# Mutations in a minibinder against PolC-type DNA polymerase III

The target was a PolC-type DNA polymerase III from a bioreactor metagenome, possibly a single domain of it. Its site comprised a largely helical surface, a short strand and neighbouring loops.

Target sequence: MFPKAHAVAYVMMAFRIAYCKIHYPLPFYASYFSVRATEFDADLIVQGEQILRNKLMEFEQKGNSITAKEKSMLTIIEMALEMYLRNFTFARVDLNRSDATKFIILANGLLPPLAALQGLGDSAAQNIVTARQERPFSSIEDLKVRGRASKTVIDILKGHGCLEDLPETDQMMLFA

Starting minibinder, 73 residues: SVELLDKRFELVFELLNESELDDEEKIALLQILSDALAMYIKMVESGDEDDEETIENIENALDSVARRIKARQ

Predicted starting complex, target first:
């Protein structure tokens, strides 16, 4: 419900947000996606422009049957496609560099947070970030214990490809 | 006020853009500005335009960035 005065204020604020998008794109996009990080599907979106176009076509074919969650995802995909069309890109989620819920500004793009991986929630993402601040994770076992990462979280991280540099246990170095 | 925040964002972004800070320092401060902008977007989208605590947090972040730019010059 939008009273007349309230609706005018929203139009003025939307104009001001558009100014930031036009003139300061990376801080704008980072802020826009960070507000809705858990709705950002990093596995999908980092794959590139063509994958996003294909996903939009799928939503268009569903028409009026798309859910409220799918409508939110559609808006995020459209904004991410805009980034690609402006020659910006997304890095893959990185166990050591990604924040819990904030998108980090890079020279020519954004680094998505851990929470942008579907199924990896804010609390799990924060546990990982808090634990790594003292020292990097040495193994997947260390990530489970210090990072308090569940098997589900480990599987999500493995599926994205950000655990490839970690041995399963700390004992691998005993044989080098 | 909310209208004053828009002008302050513009001024601090321009101050940073015109600064002689190196690219790495500029990116770090842009990150702080992006965090403040996220608070602004959330406030606008929720309709809580009179959230004085959020406005104060945004203003403090903007002031902090401006001071860091001036201190490095």
């Amino acid at each position: 419900m939008f009273p007349k005065a309230h609706a005018v204020a929203y139009v003025m604020m939307a104009f001001r947000i558009a100014y930031c998008k036009i003139h300061y794109p990376l801080p704008f996009y980072a802020s826009y996606f960070s507000v809705r990080a858990t709705e950002f599907d990093a596995d999908l979106i980092v794959q590139g422009e063509q994958i996003l176009r294909n996903k939009l076509m799928e939503f268009e074919q569903k028409g009026n049957s798309i859910t409220a969650k799918e409508k939110s995802m559609l808006t995020i995909i459209e904004m991410a496609l805009e980034m690609y069309l402006r020659n910006f890109t997304f890095a893959r989620v990185d166990l050591n560099r990604s924040d819990a819920t904030k998108f980090i500004i890079l020279a020519n793009g954004l680094l998505p947070p851990l929470a942008a991986l579907q199924g990896l929630g804010d609390s799990a993402a924060q546990n990982i970030v808090t634990a790594r601040q003292e020292r990097p994770f040495s193994s997947i076992e260390d990530l489970k214990v210090r990072g308090r990462a569940s098997k589900t979280v480990i599987d999500i991280l493995k599926g994205h490809g950000c655990l490839e540099d970690l041995p399963e246990t700390d004992q691998m170095m005993l044989f080098a | 006020s909310v209208e004053l925040l828009d002008k302050r964002f513009e001024l601090v972004f321009e101050l940073l853009n015109e600064s002689e800070l190196d690219d790495e320092e500029k990116i770090a401060l842009l990150q702080i500005l992006s965090d403040a902008l996220a608070m602004y977007i959330k406030m606008v989208e929720s309709g809580d335009e009179d959230d004085e605590e959020t406005i104060e947090n945004i203003e403090n972040a903007l002031d902090s960035v401006a001071r860091r730019i001036k201190a490095r010059q």

Initially, the binder's first helix lay against target Arg16, Tyr19 and Tyr24, while its second ran from the strand around target Ile105, across Pro27 and Ser31, to Arg36. All structures, gains, losses and neutral effects described here were computed rather than measured. Each trial was compared with the baseline, the best design up to that point.

## Trial 1: Glu10 to Tyr, Ile41 to Asn

If tested, this pair was expected to fall far behind the baseline. Binder Glu10 had hydrogen-bonded to target Tyr19, and binder Ile41 had rested on target Ser31 and Val35. The mutant could not be placed reliably, so its contacts offered no explanation.

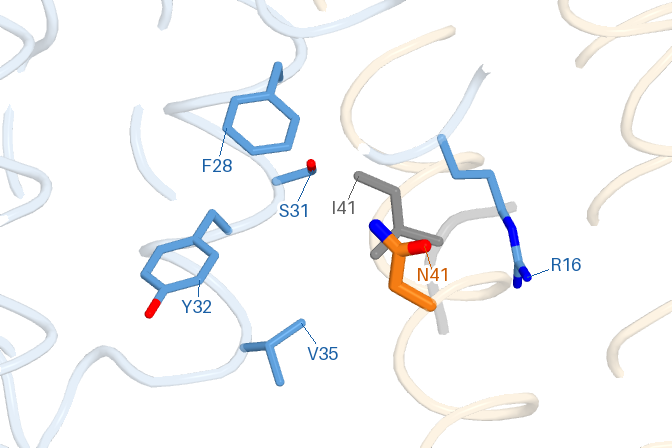
Binder Ile41 to Asn near target Ser31 and Val35, with the old side chain gray, the new one orange and target residues blue. In every panel, a dashed line is a polar contact in that particular model; a bond that most other predictions lack is treated as absent in the text.

## Trial 2: Ile41 to Leu, Glu49 to Asp

The binding prediction for these mutations was a loss. Binder Leu41 kept target Ser31 but exchanged Val35 for Ile17, while loop position 49 made no lasting contact in either form. Side-chain shape at 41 may therefore have mattered beyond hydrophobicity.

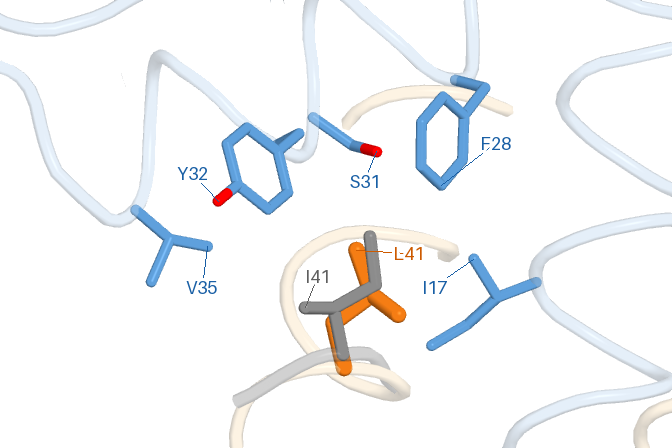
Binder Ile41 to Leu, with target Ile17, Ser31 and Val35.

## Trial 3: Leu30 to Gln, Ser34 to Ala

In summary, this pair was a predicted improvement. Both second-helix positions still touched target Pro27, although Ala34 gave up serine's hydrogen bonds to the target backbone and binder Asp6 lost its salt bridge. A small nonpolar group may have suited this spot, but Gln30 could equally have contributed. Both mutations entered the baseline.

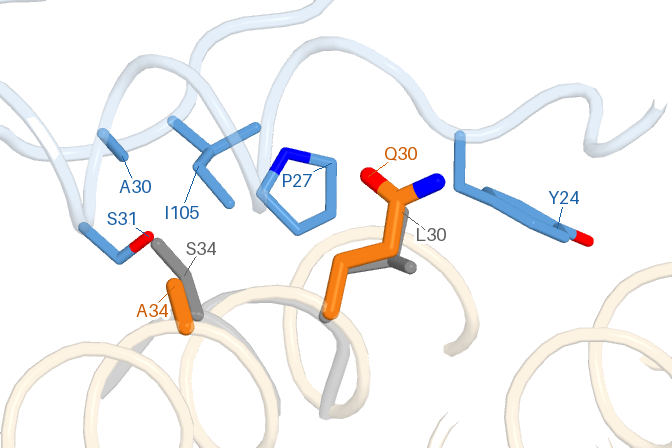
Binder Ser34 to Ala and Leu30 to Gln, with target Pro27 and Ser31.

## Trial 4: Glu14 to Lys, Asp35 to Asn

Following these mutations, the modelled complex was about equally stable. Binder Lys14 only grazed target Tyr19, and binder Asn35 stayed against target Lys102 without the former salt bridge, suggesting that this bridge was dispensable. Neither mutation was kept.

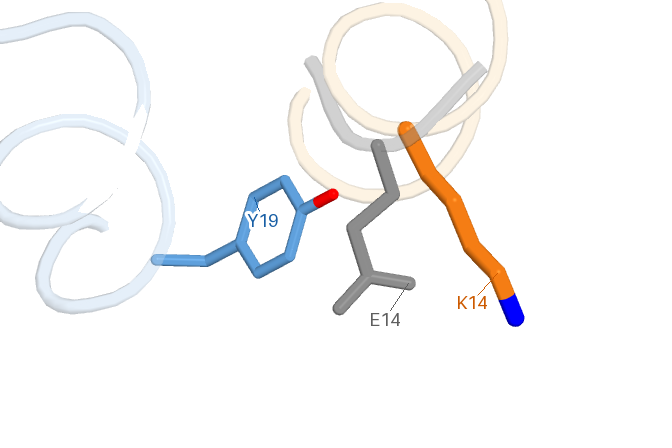
Binder Glu14 to Lys beside target Tyr19.

## Trial 5: Glu14 to Lys, Tyr40 to Phe, Asn57 to Gln

With these mutations, predicted binding was better. Binder Tyr40 had lacked a stable partner, whereas Phe40 settled against target Tyr10, Met13 and Ile17, plausibly because a ring without a hydroxyl suited this nonpolar patch. The binder shifted, and its Asp6 regained the salt bridge to target Arg16. Positions 14 and 57 made no lasting contact, leaving Phe40 the likeliest, though unproven, cause. All three were carried forward.

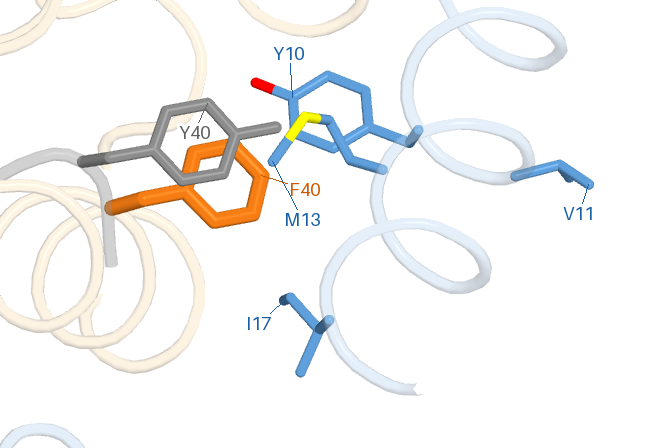
Binder Tyr40 to Phe, with target Tyr10, Met13 and Ile17.

## Trial 6: Asp6 to Gly, Phe13 to Met, Leu16 to Trp

In a test, this variant would be expected to trail the baseline by far. Binder Gly6 retained only a backbone hydrogen bond to target Arg16 in place of the salt bridge. Binder Met13 lost the ring's contacts with target Arg16 and Cys20, while Trp16 stayed on target Tyr24. Lost charge pairing and packing probably loosened the first helix's hold.

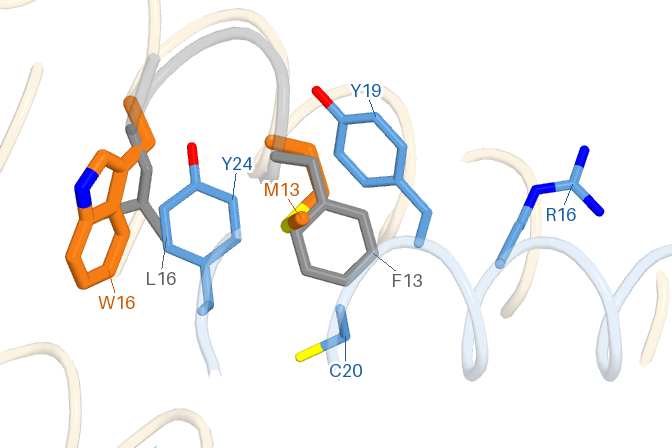
Binder Phe13 to Met and Leu16 to Trp, with target Arg16, Tyr19, Cys20 and Tyr24.

## Trial 7: Phe9 to Ile, Leu37 to Arg

The computed verdict on this pair was a large loss. Binder Ile9 no longer reached target Met13 and Arg16, and binder Arg37 lay on target Ser31 rather than Cys20 in a shifted pose. Removing a ring and bringing charge into a nonpolar contact could each have been costly.

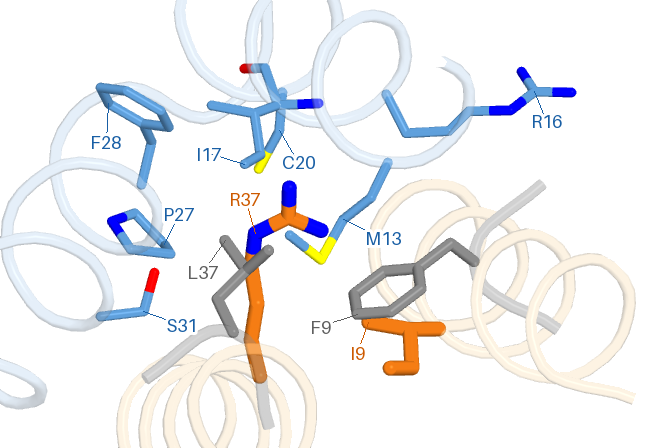
Binder Leu37 to Arg and Phe9 to Ile, with target Met13, Arg16, Cys20 and Ser31.

## Trial 8: Asp6 to Glu, Phe13 to Trp

Overall, these mutations were a predicted setback. Binder Glu6 preserved the salt bridge to target Arg16 but left Met12. Binder Trp13 gained target Pro27 and a hydrogen bond to the Tyr24 backbone, yet lost Arg16. The larger side chains may have displaced the helix, since binder Val2 and Phe9 also lost contacts.

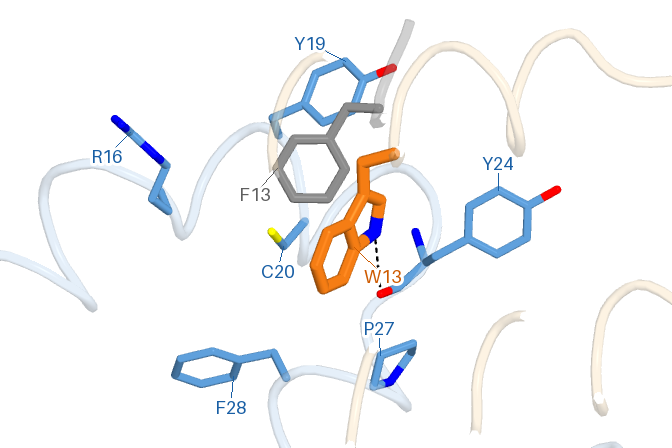
Binder Phe13 to Trp, with target Arg16, Tyr24 and Pro27.

## Trial 9: Glu10 to Leu, Ala34 to Val, Glu45 to His

After these mutations, the complex was predicted to be much less stable. Binder Glu10 and Glu45 had formed salt bridges with target Arg16 and Arg36, respectively, and both bridges disappeared. Binder Val34 added contacts with target Ala30, Ser31 and Ile105, which apparently did not compensate.

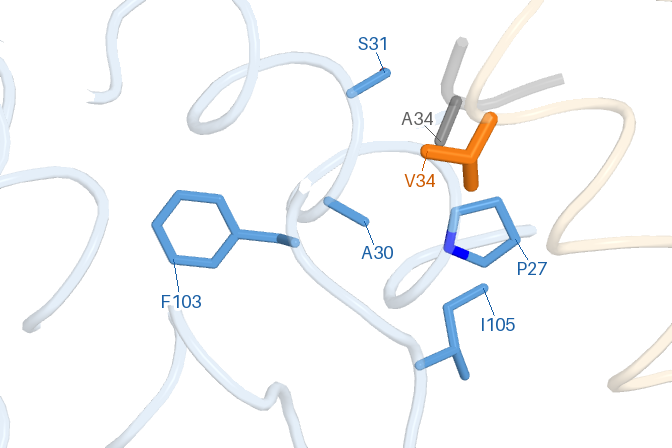
Binder Ala34 to Val, with target Pro27, Ala30, Ser31 and Ile105.

## Trial 10: Leu16 to Ala, Glu45 to Val, Glu49 to Asp

Under these mutations, modelled binding was far worse. Binder Ala16 lost target Tyr24, and binder Asp49 lost target Tyr10, perhaps because both were shorter. Binder Val45 traded the salt bridge with target Arg36 for nonpolar contacts with target Ala7, Val8 and Val11. The costs could not be separated.

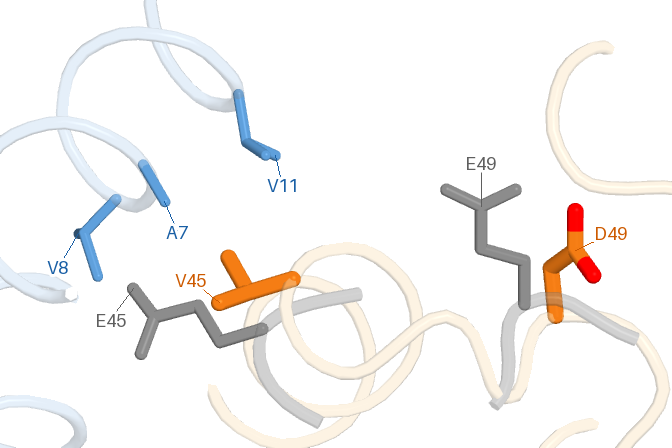
Binder Glu45 to Val and Glu49 to Asp, with target Ala7, Val8 and Val11 and the old binder superimposed on the new pose.

## Trial 11: Glu10 to Ile, Asp35 to Tyr

If tested, this pair was expected to finish behind the baseline. Binder Ile10 and Tyr35 still touched target Arg16 and Lys102, respectively, but neither could pair with their charges. Because trial 4 had tolerated a neutral residue at 35, losing Glu10 seemed the likelier cause, although tyrosine's bulk could have contributed.

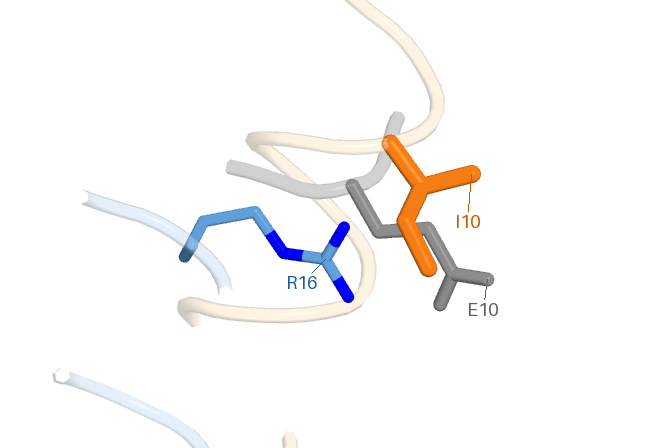
Binder Glu10 to Ile beside target Arg16.

## Trial 12: Glu10 to Asn, Leu16 to Ala

The binding estimate for these mutations was a large loss. Binder Asn10 replaced the salt bridge to target Arg16 with a hydrogen bond, and binder Ala16 again fell short of target Tyr24. Polarity without charge may have been insufficient at 10, or the missing leucine may have dominated.

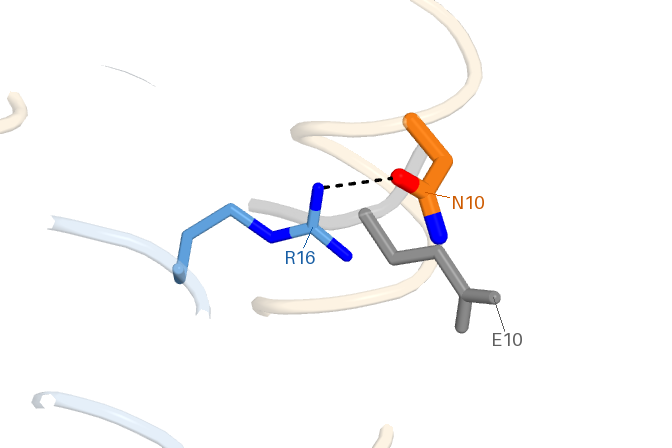
Binder Glu10 to Asn beside target Arg16.

## Trial 13: Ile27 to Ala, Ala38 to Ser

Taken together, these mutations were a major predicted setback. Binder Ala27 lost isoleucine's packing against target Ile105 and Ala107, probably removing an anchor for the second helix. Binder Ser38 remained on target Ser31 and added a hydrogen bond to its backbone, without rescuing the design.

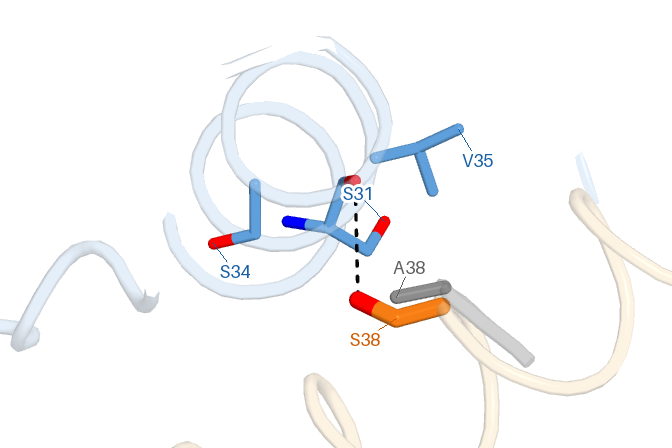
Binder Ala38 to Ser, with target Ser31, Ser34 and Val35.

## Trial 14: Leu5 to Phe, Gln31 to His, Ala34 to Glu

Following these mutations, the computed complex was far less stable. Binder Gln31 had hydrogen-bonded to the backbone of target Phe103 and Ile105, whereas His31 found no lasting partner. The binder moved, its Glu34 forming a salt bridge with target Lys102 and its Phe5 meeting target Met12. These gains apparently could not replace the hold on the strand.

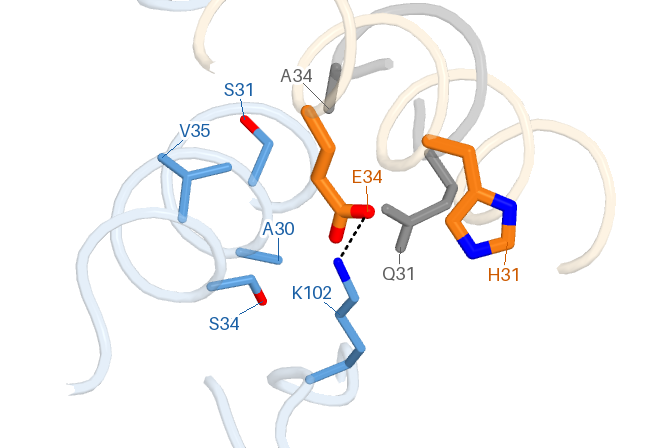
Binder Ala34 to Glu and Gln31 to His, with target Ser31, Val35 and Lys102 and the old binder superimposed on the new pose.

## Trial 15: Ala34 to Leu, Ala38 to Gly, Lys42 to Leu

With these mutations, predicted binding was worse. Binder Leu34 reached target Ile105 as well as Pro27, binder Gly38 only brushed target Ser31, and binder Leu42 stayed on target Val35. The pose shifted, possibly because added bulk at 34 and the missing methyl at 38 changed how the helix sat.

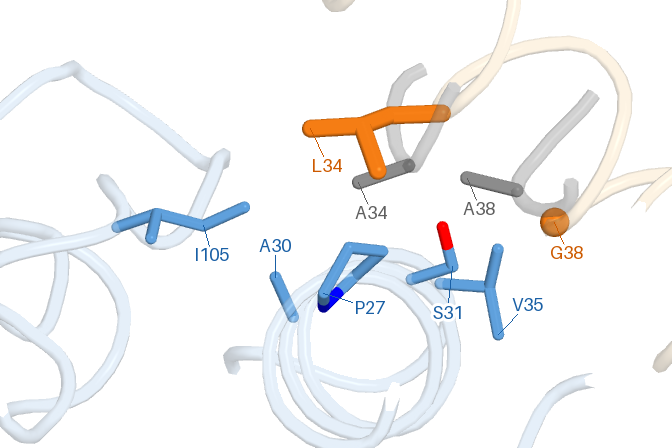
Binder Ala34 to Leu and Ala38 to Gly, with target Pro27, Ser31, Val35 and Ile105.

## Trial 16: Leu16 to Val, Gln31 to Phe, Lys42 to Val

If tested, this variant was expected to land far behind the baseline. Binder Phe31 lay against target Pro27 and Ile105 but could not reproduce glutamine's hydrogen bonds, and binder Val16 lost target Tyr24. These losses probably outweighed the new contacts of binder Val42 with target Tyr32 and Arg36 in the altered pose.

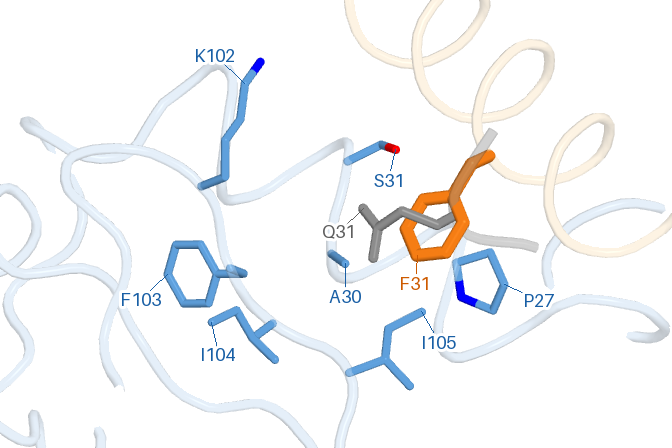
Binder Gln31 to Phe, with target Pro27, Phe103 and Ile105.

## The final design

The best design was that of trial 5, carrying Glu14 to Lys, Leu30 to Gln, Ser34 to Ala, Tyr40 to Phe and Asn57 to Gln. It was predicted to bind far better than the starting design, with a confidently modelled interface.

Final sequence: SVELLDKRFELVFKLLNESELDDEEKIALQQILADALAMFIKMVESGDEDDEETIEQIENALDSVARRIKARQ

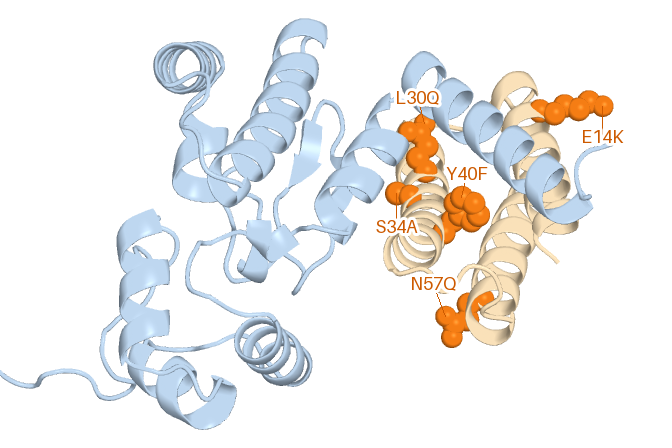
The final complex, with the target pale blue, the binder pale orange and side chains that differ from the start as orange spheres.

## What the predictions favoured

On the binder's first helix, the predictions favoured Asp6 and Glu10 as acidic partners for target Arg16, phenylalanines at 9 and 13 packing around that arginine, and leucine at 16 against target Tyr24.

On the second helix, they favoured a hydrophobic Ile27 against target Ile105, the amide of Gln31 for the target backbone, and small alanines at 34 and 38 over target Pro27 and Ser31. Nonpolar binder Leu37, Phe40 and Ile41 covered target Cys20, the Met13 patch and Val35, respectively. Binder Glu45 paired with target Arg36, while the charge of binder Asp35 appeared less important.

The predictions argued against neutralising binder positions 6, 10 or 45, shortening 16 or 27, replacing Gln31, enlarging 34 or putting charge at 37. Added contacts often accompanied poorer designs, so they were no reason to surrender existing ones. Because every trial combined mutations, each of these preferences remained an inference.